The target was a helix-turn-helix domain-containing protein.

Target sequence: MSESFSLELKNKLEHLMSSEKLYLRHELRLDDIAELLDISRHHASQVINENFNLNFYDFVNAYRIEEAKAKLCSGFENSSESISDIAYQCGFNNRVSFYKAFKKITHTTPTEFMIRAA

Starting minibinder sequence: NRLIRFLEREAEIAREEIREIIQHGSFSDYDYDYDYGGDGNDHAFWFAVAKEELNIAQAAIDRLRRQQ

Here is the predicted structure of the unmutated complex.
């Protein structure tokens, strides 16, 4: 695909992620992105790889982890929510996958991150 | 006080997960193998993470209580 069309799709995808918070959908699939952009699954993967230098799962998890970081920083001193509650709120299906993504992106555990932000 | 309560809850969760792995050799509500490149039943990974969480939380609790 052309460079200008790829950039157009990048901008549309970024808008959809932020405005509809697609990353919060627990069962978000690459096929869903392809449908929303009206392109093939292969081209959706290509747009993500070329414009963000990430695969689909790492792309989605980057958004999810940024949401989780914000929640850990802003509100837990006044809340009874657990880290598992935050993971679910951010689109993760289980605690283990959240911890893997969080450590991969931040190089720390969610508890350590929370303590440093406090 | 609220931070101490949060950390106590996280420590309790970690202790329970460690206990389950020791007693049963697995984490009972487990499907993460299919998420993002897991190596099947990676109990060693989760056991290490649970121990790390427990140690971090307990150390922070102890420090915060001494500062009172």

All structures and binding outcomes here were computed rather than measured.

The first mutant, Y36G, was predicted to leave binding about where it started. The binder's loop residue Y36 had rested against target Y57 and N61 and hydrogen bonded to target R64, while glycine kept no lasting contact. Since the whole side chain could go at no evident cost, those interactions probably contributed little. The starting design remained the incumbent, meaning the best so far and the parent of the next mutant.

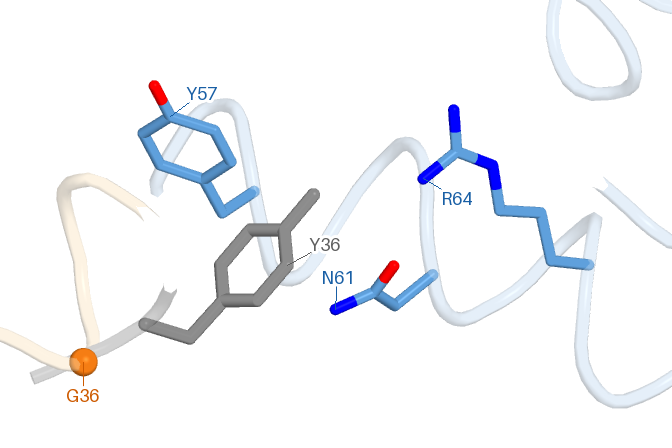
Y36G beside target Y57, N61 and R64, with the old side chain in gray, the new residue in orange and target residues in blue. Each close-up shows one of several predicted models, with close polar atoms joined by dashes; a bond that most other predictions lack is treated as absent in the text.

Y36I made no real difference to predicted binding either. Isoleucine cannot make tyrosine's side-chain hydrogen bond, and it only grazed target Y57, R64 and S97. Together with the glycine result, this suggested that the position was not an anchor, and Y36 stayed.

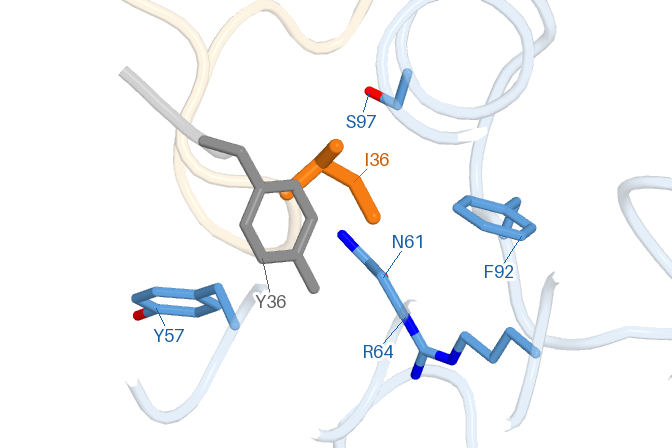
Y36I with target Y57, N61, R64, F92 and S97.

For R9H/A60L, the computed consequence was a loss of binding. Binder R9, in helix 1, had only brushed target S80 and S82, while A60, in helix 2, sat against target I115. The mutant could not be placed on the target reliably. Leucine may have been too bulky for alanine's spot, but neither mutation was tested alone, and both were dropped.

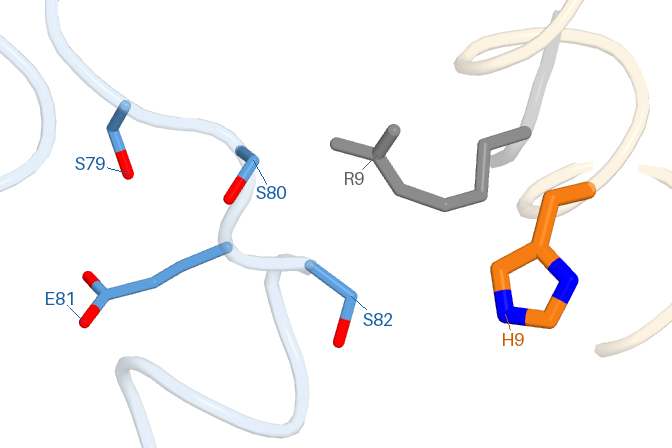
R9H near target S79, S80, E81 and S82.

Following E10F/E53D, the modelled complex showed impaired binding, and its geometry became uncertain. Binder E10 had hydrogen bonded to the backbone of target I83 and formed a salt bridge with target R95. Binder E53 had lain against target Y99 and hydrogen bonded to target T109 and T111. Phenylalanine cannot replace a carboxylate's polar contacts, and aspartate keeps the charge but shortens the reach, so either mutation could have been responsible.

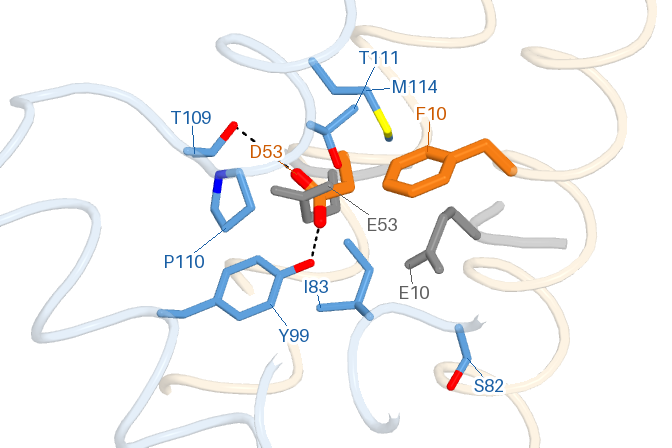
E10F/E53D with target residues including I83, Y99, T109 and T111.

Y32S/V49L versus the incumbent came out as a predicted tie. In the binder's loop, Y32 gave up its contact with target V96 for a serine that skimmed target N94. In helix 2, leucine met target Y99 just as valine had. The hydrogen bond from binder Y36 to target R64 also disappeared, again without apparent cost. Neither mutation was kept.

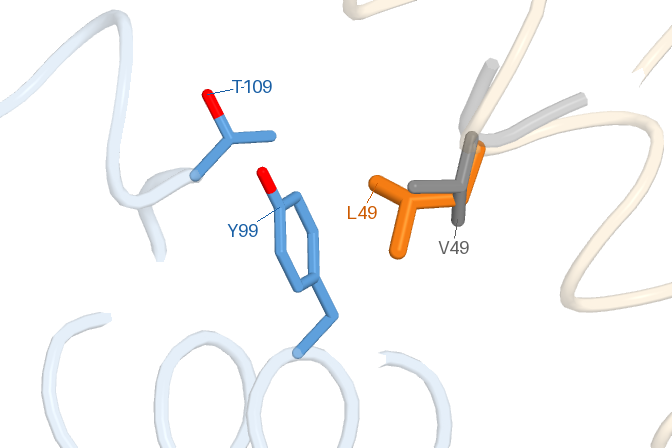
V49L beside target Y99 and T109.

The V49E mutant was expected to bind about as tightly as the incumbent. Glutamate preserved the contact with target Y99 and added a salt bridge to target K103. Surface salt bridges often barely repay the cost of stripping water from their charges, which may be why this one earned nothing. The starting design stayed in place.

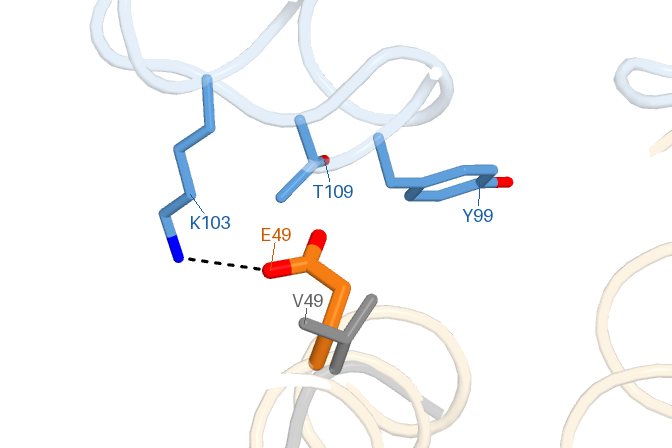
V49E with target Y99, K103 and T109.

Giving the binder I13F brought a predicted improvement. Both side chains lay against target R95 from helix 1, but an aromatic ring offers arginine a broad face and the possibility of a cation–π interaction. That plausibly explained the gain, which came even though binder E17 lost its salt bridge to target R95 and binder Y36 lost its hydrogen bond to target R64. This mutant became the incumbent.

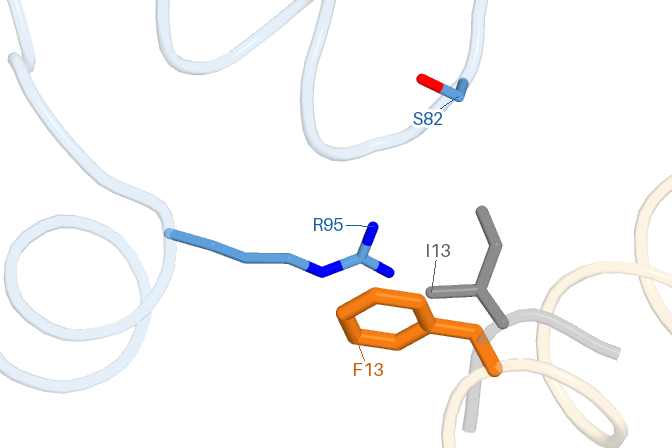
I13F beside target S82 and R95.

D29Q left the binder's predicted affinity about the same. Neither aspartate nor glutamine at this loop position held a persistent contact with the target. Nearby, binder F27 settled against target V96, but with no evident benefit, and the mutation was not kept.

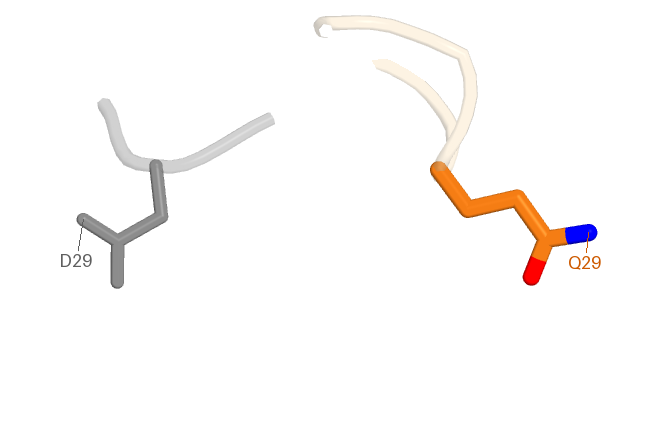
D29Q, with the old binder laid onto the new pose and no target residue close enough to draw.

The computed effect of L3M/D31P on complex formation was a gain. Near the start of helix 1, methionine leaned on target F76, as leucine had in the incumbent, and neither residue at binder position 31 engaged the target steadily. Elsewhere, binder E53 gained a hydrogen bond to the backbone of target T111. Flexible methionine may have fitted the hydrophobic surface better, or proline may have stiffened the loop, but this mutant alone could not separate the two. Both were carried forward.

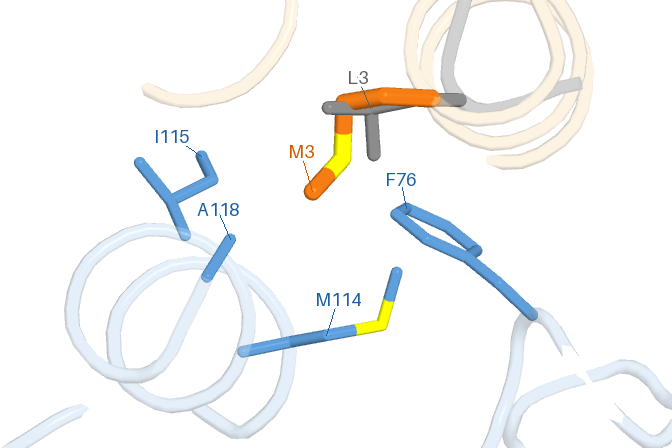
L3M with target F76, M114, I115 and A118.

After R9K, the complex showed essentially unchanged binding in the prediction. Lysine kept the positive charge and, like arginine, made only glancing contact with target S80. Binder R2 picked up a hydrogen bond to the backbone of target E77, and binder P31 reached target N94, but these additions did not displace the incumbent.

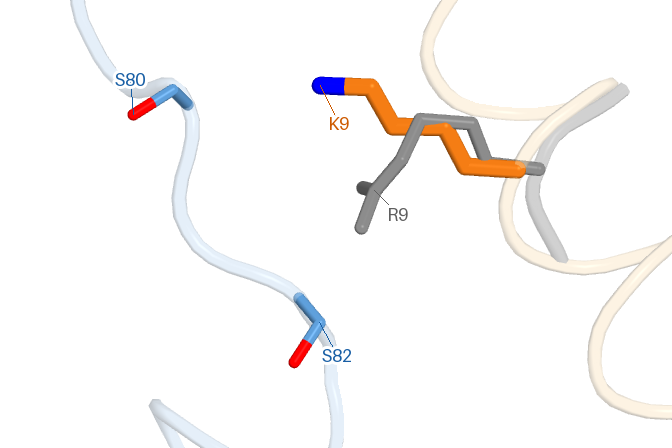
R9K near target S80 and S82.

Set against the incumbent, V49I was the weaker predicted binder. Isoleucine still touched target Y99, but binder E53 lost its packing and its backbone hydrogen bond at target T111. The return of the bond from binder Y36 to target R64 did not compensate. Leucine and glutamate had been tolerated here in the starting design, so size alone seemed an unlikely cause. Perhaps extra bulk on a rigid, β-branched side chain disturbed E53, one helical turn away.

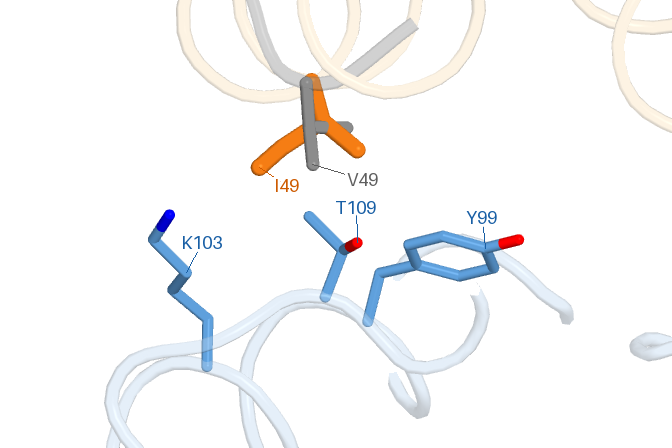
V49I with target Y99, K103 and T109.

The E53Y mutant was predicted to bind far less tightly than the incumbent. Binder E53 had fitted against target Y99, T109 and T111, hydrogen bonding to their side chains and to the T111 backbone. With tyrosine, no dependable bound arrangement emerged. A site so rich in hydrogen bond donors suits a carboxylate, and a large neutral ring probably could neither fit it nor satisfy it.

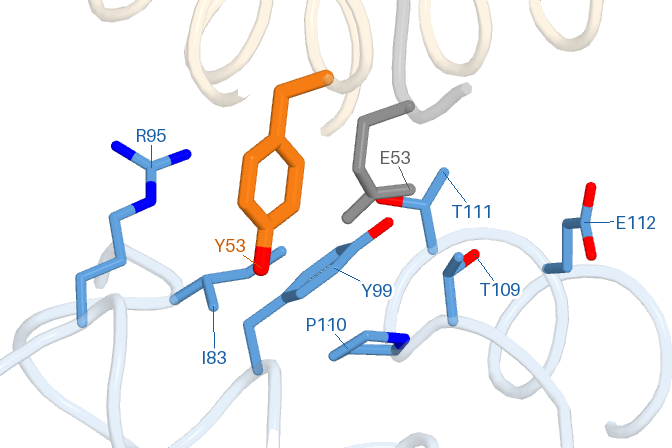
E53Y among target residues including Y99, T109, P110 and T111.

Putting leucine back with M3L resulted in a predicted loss of binding. Either side chain contacted target F76, but binder E53 lost its hydrogen bond to the target T111 backbone. New loop contacts, from binder Y30 to target V96 and from binder Y36 to target L28 and F56, did not make up the difference. Because P31 was still present, this reversion showed that methionine itself mattered in the model, and M3 stayed.

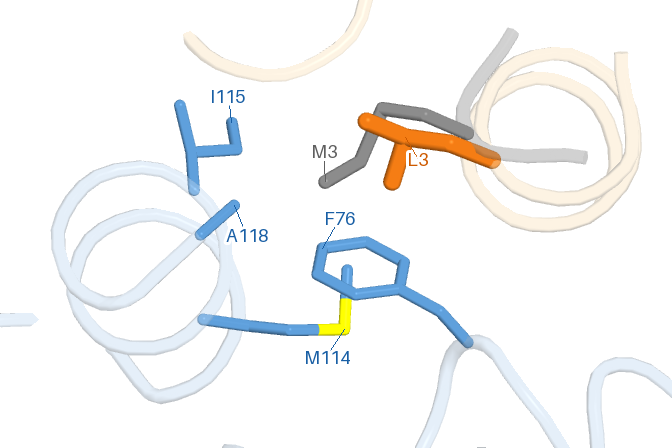
M3L with target F76, M114, I115 and A118.

L7I/E53S made predicted binding far worse, leaving no trustworthy placement on the target. Binder L7 had rested on target I115, and E53 had held the hydrogen bond network around target T111. Serine is probably too short to span that network, which would fit the losses in the other mutants that replaced E53. Still, a β-branched isoleucine in helix 1 could have shared the blame.

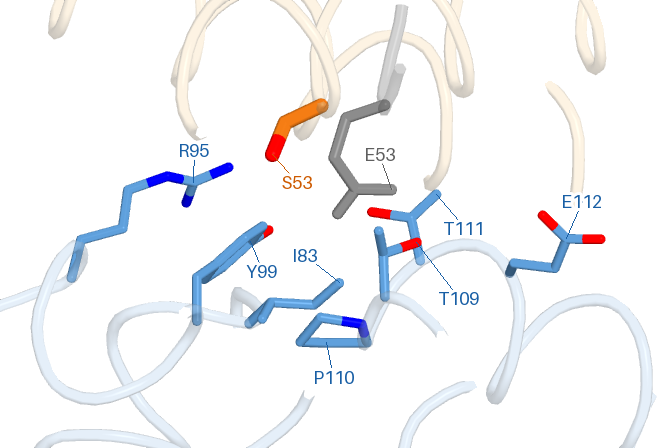
E53S among target residues including Y99, T109, T111 and E112.

For Y32F, the modelled consequence was a gain in binding. In the incumbent, Y32 had no stable target contact, whereas phenylalanine nestled among target A87, Y88, F92, N93, N94 and R95. The backbones of binder S28 and Y30 also gained hydrogen bonds to target R95, and binder I56 met target T111. Removing the hydroxyl probably made the ring easier to bury and let the loop settle. Binder W46 lost contact with target V96, and E53 lost its hydrogen bond to target Y99, but the mutant became the incumbent.

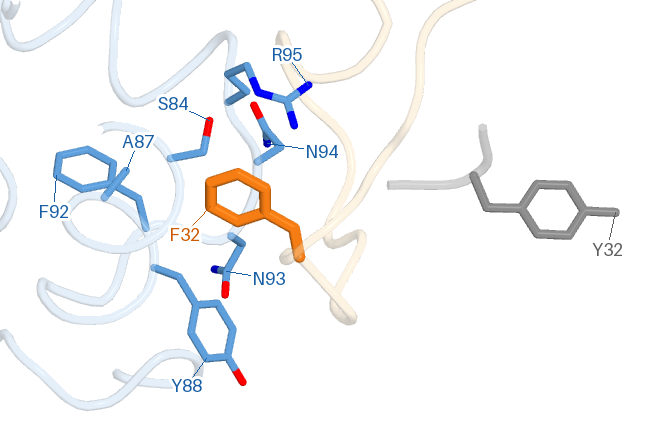
Y32F, with the old binder laid onto the new pose, among target S84, A87, Y88, F92, N93, N94 and R95.

Following F13Y, computed binding was severely impaired. Binder F13 had lain against target R95, but tyrosine found no lasting contact. Binder I56 also came away from target T109, although E53 regained its hydrogen bond to target Y99. Both isoleucine and phenylalanine had maintained the arginine contact, so the position seemed to need a nonpolar side chain, perhaps having no room or partner for a hydroxyl.

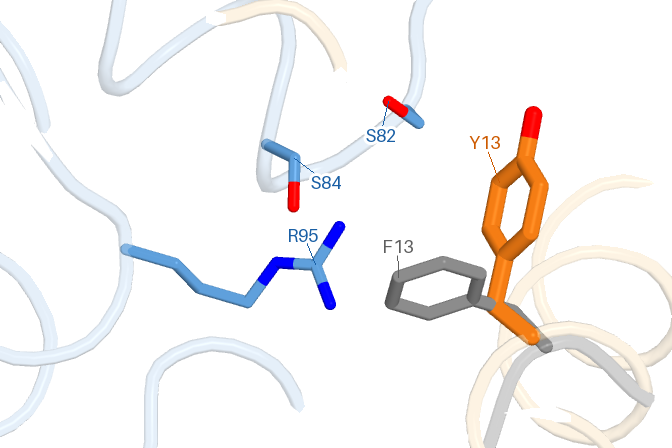
F13Y with target S82, S84 and R95.

D29Q, now compared with the incumbent carrying F32, was predicted to bind more weakly. Either side chain only brushed target R95, but the Y30 backbone lost its hydrogen bond to that arginine, and binder F32 slipped off target A87 and F92. Gains from binder F6 to target F76 and from E53 to target Y99 did not offset this. The same mutation had been neutral earlier, suggesting that aspartate began to matter once it had a docked loop shape to support.

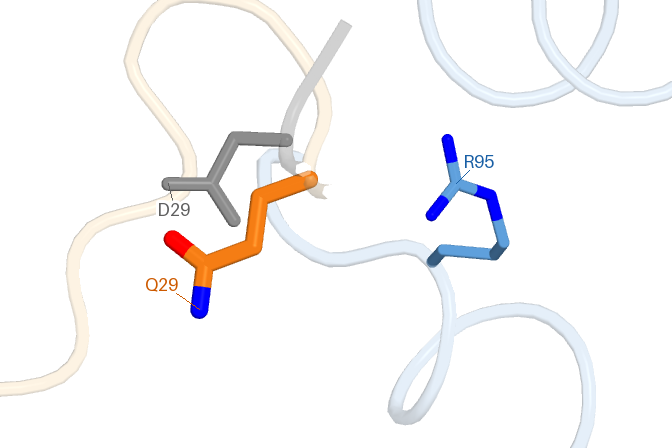
D29Q beside target R95.

The D29Q/W46M mutant was also expected to hold the target less tightly than the incumbent. Methionine kept tryptophan's contacts with target R95 and Y99 and added V96, which binder F45 stopped touching. Q29 had no steady partner, and the backbone hydrogen bonds from binder S28 and Y30 to target R95 disappeared. Since D29Q was unfavorable alone, the loss could not be pinned on W46M.

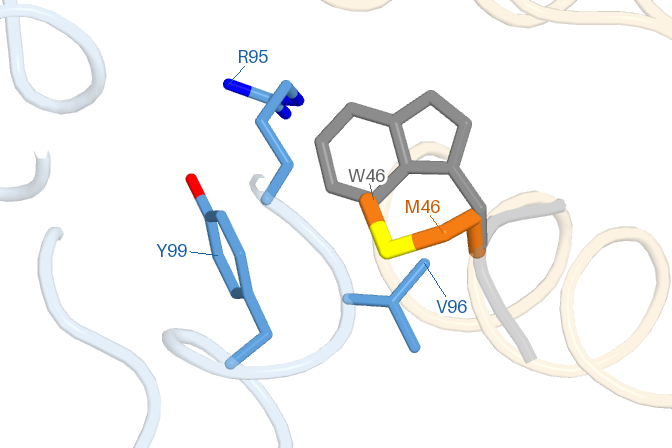
W46M with target R95, V96 and Y99.

Taking on E17D/Y30G cost the binder predicted affinity. Aspartate preserved the salt bridge to target R95 that E17 had regained in the incumbent, but glycine lost Y30's backbone hydrogen bond to the same residue. Binder F13 also shifted from target R95 to S82, while binder W46 and E53 recovered their links to target V96 and Y99, respectively. Glycine may have loosened the loop, or the shorter acid may have repositioned the arginine. Neither mutation was kept.

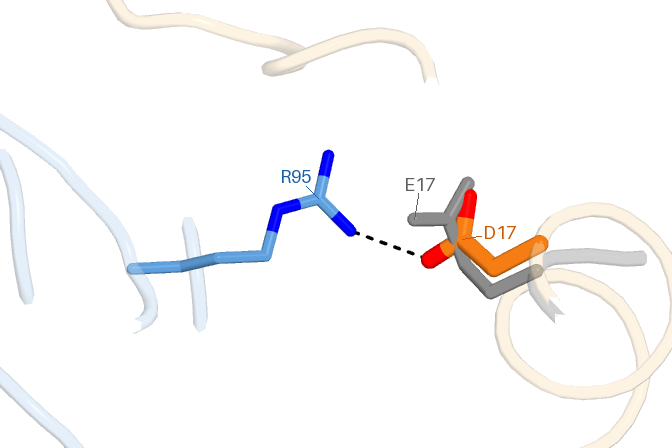
E17D beside target R95.

The best design overall was L3M/I13F/D31P/Y32F, which had a confidently modelled interface and was predicted to bind far better than the starting design.

Final sequence: NRMIRFLEREAEFAREEIREIIQHGSFSDYPFDYDYGGDGNDHAFWFAVAKEELNIAQAAIDRLRRQQ

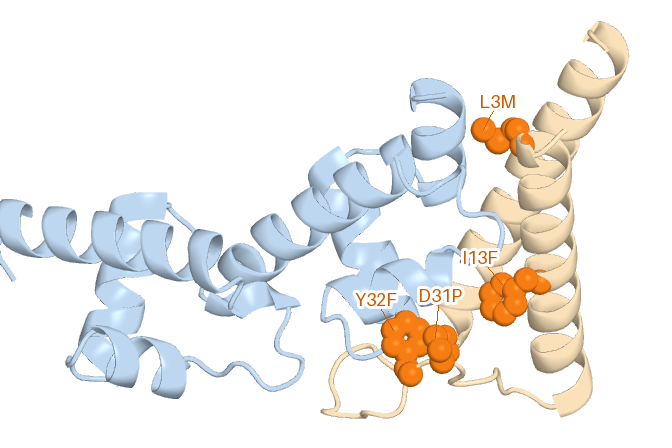
The whole final complex, with the target in pale blue, the binder in pale orange and the side chains that differ from the start as orange spheres.

For this target, the predictions favored glutamate at binder position 53, hydrogen bonded to target T109 and T111 beside Y99. Every mutant that replaced it fared worse, although only tyrosine was tested alone. They also favored surrounding target R95, with binder F13 against it, E17 pairing with its charge and the loop backbone at S28 and Y30 accepting hydrogen bonds. Phenylalanine at binder position 32 anchored that loop near target Y88 and F92, and methionine was preferred to leucine at position 3, beside target F76 and M114. Binder P31 ended up against target S84 and Y88, but its own contribution was never isolated.

Much of the remaining modelled interface was hydrophobic. Binder F6, L7 and A60 covered target I83, M114 and I115, while binder F45, W46 and V49 gathered around target Y99. Binder D39 and D42 paired with target K100, and binder E52 with target K103, though those acids were never mutated.

The predictions argued against tyrosine in place of phenylalanine at binder positions 13 and 32, isoleucine at 49, and glutamine at 29 once the loop had docked. They gave little reason to work on binder position 36 or to add another salt bridge to target K103. What they favored was nonpolar rings seated around target R95, with the binder's loop backbone and E53 keeping their hydrogen bonds.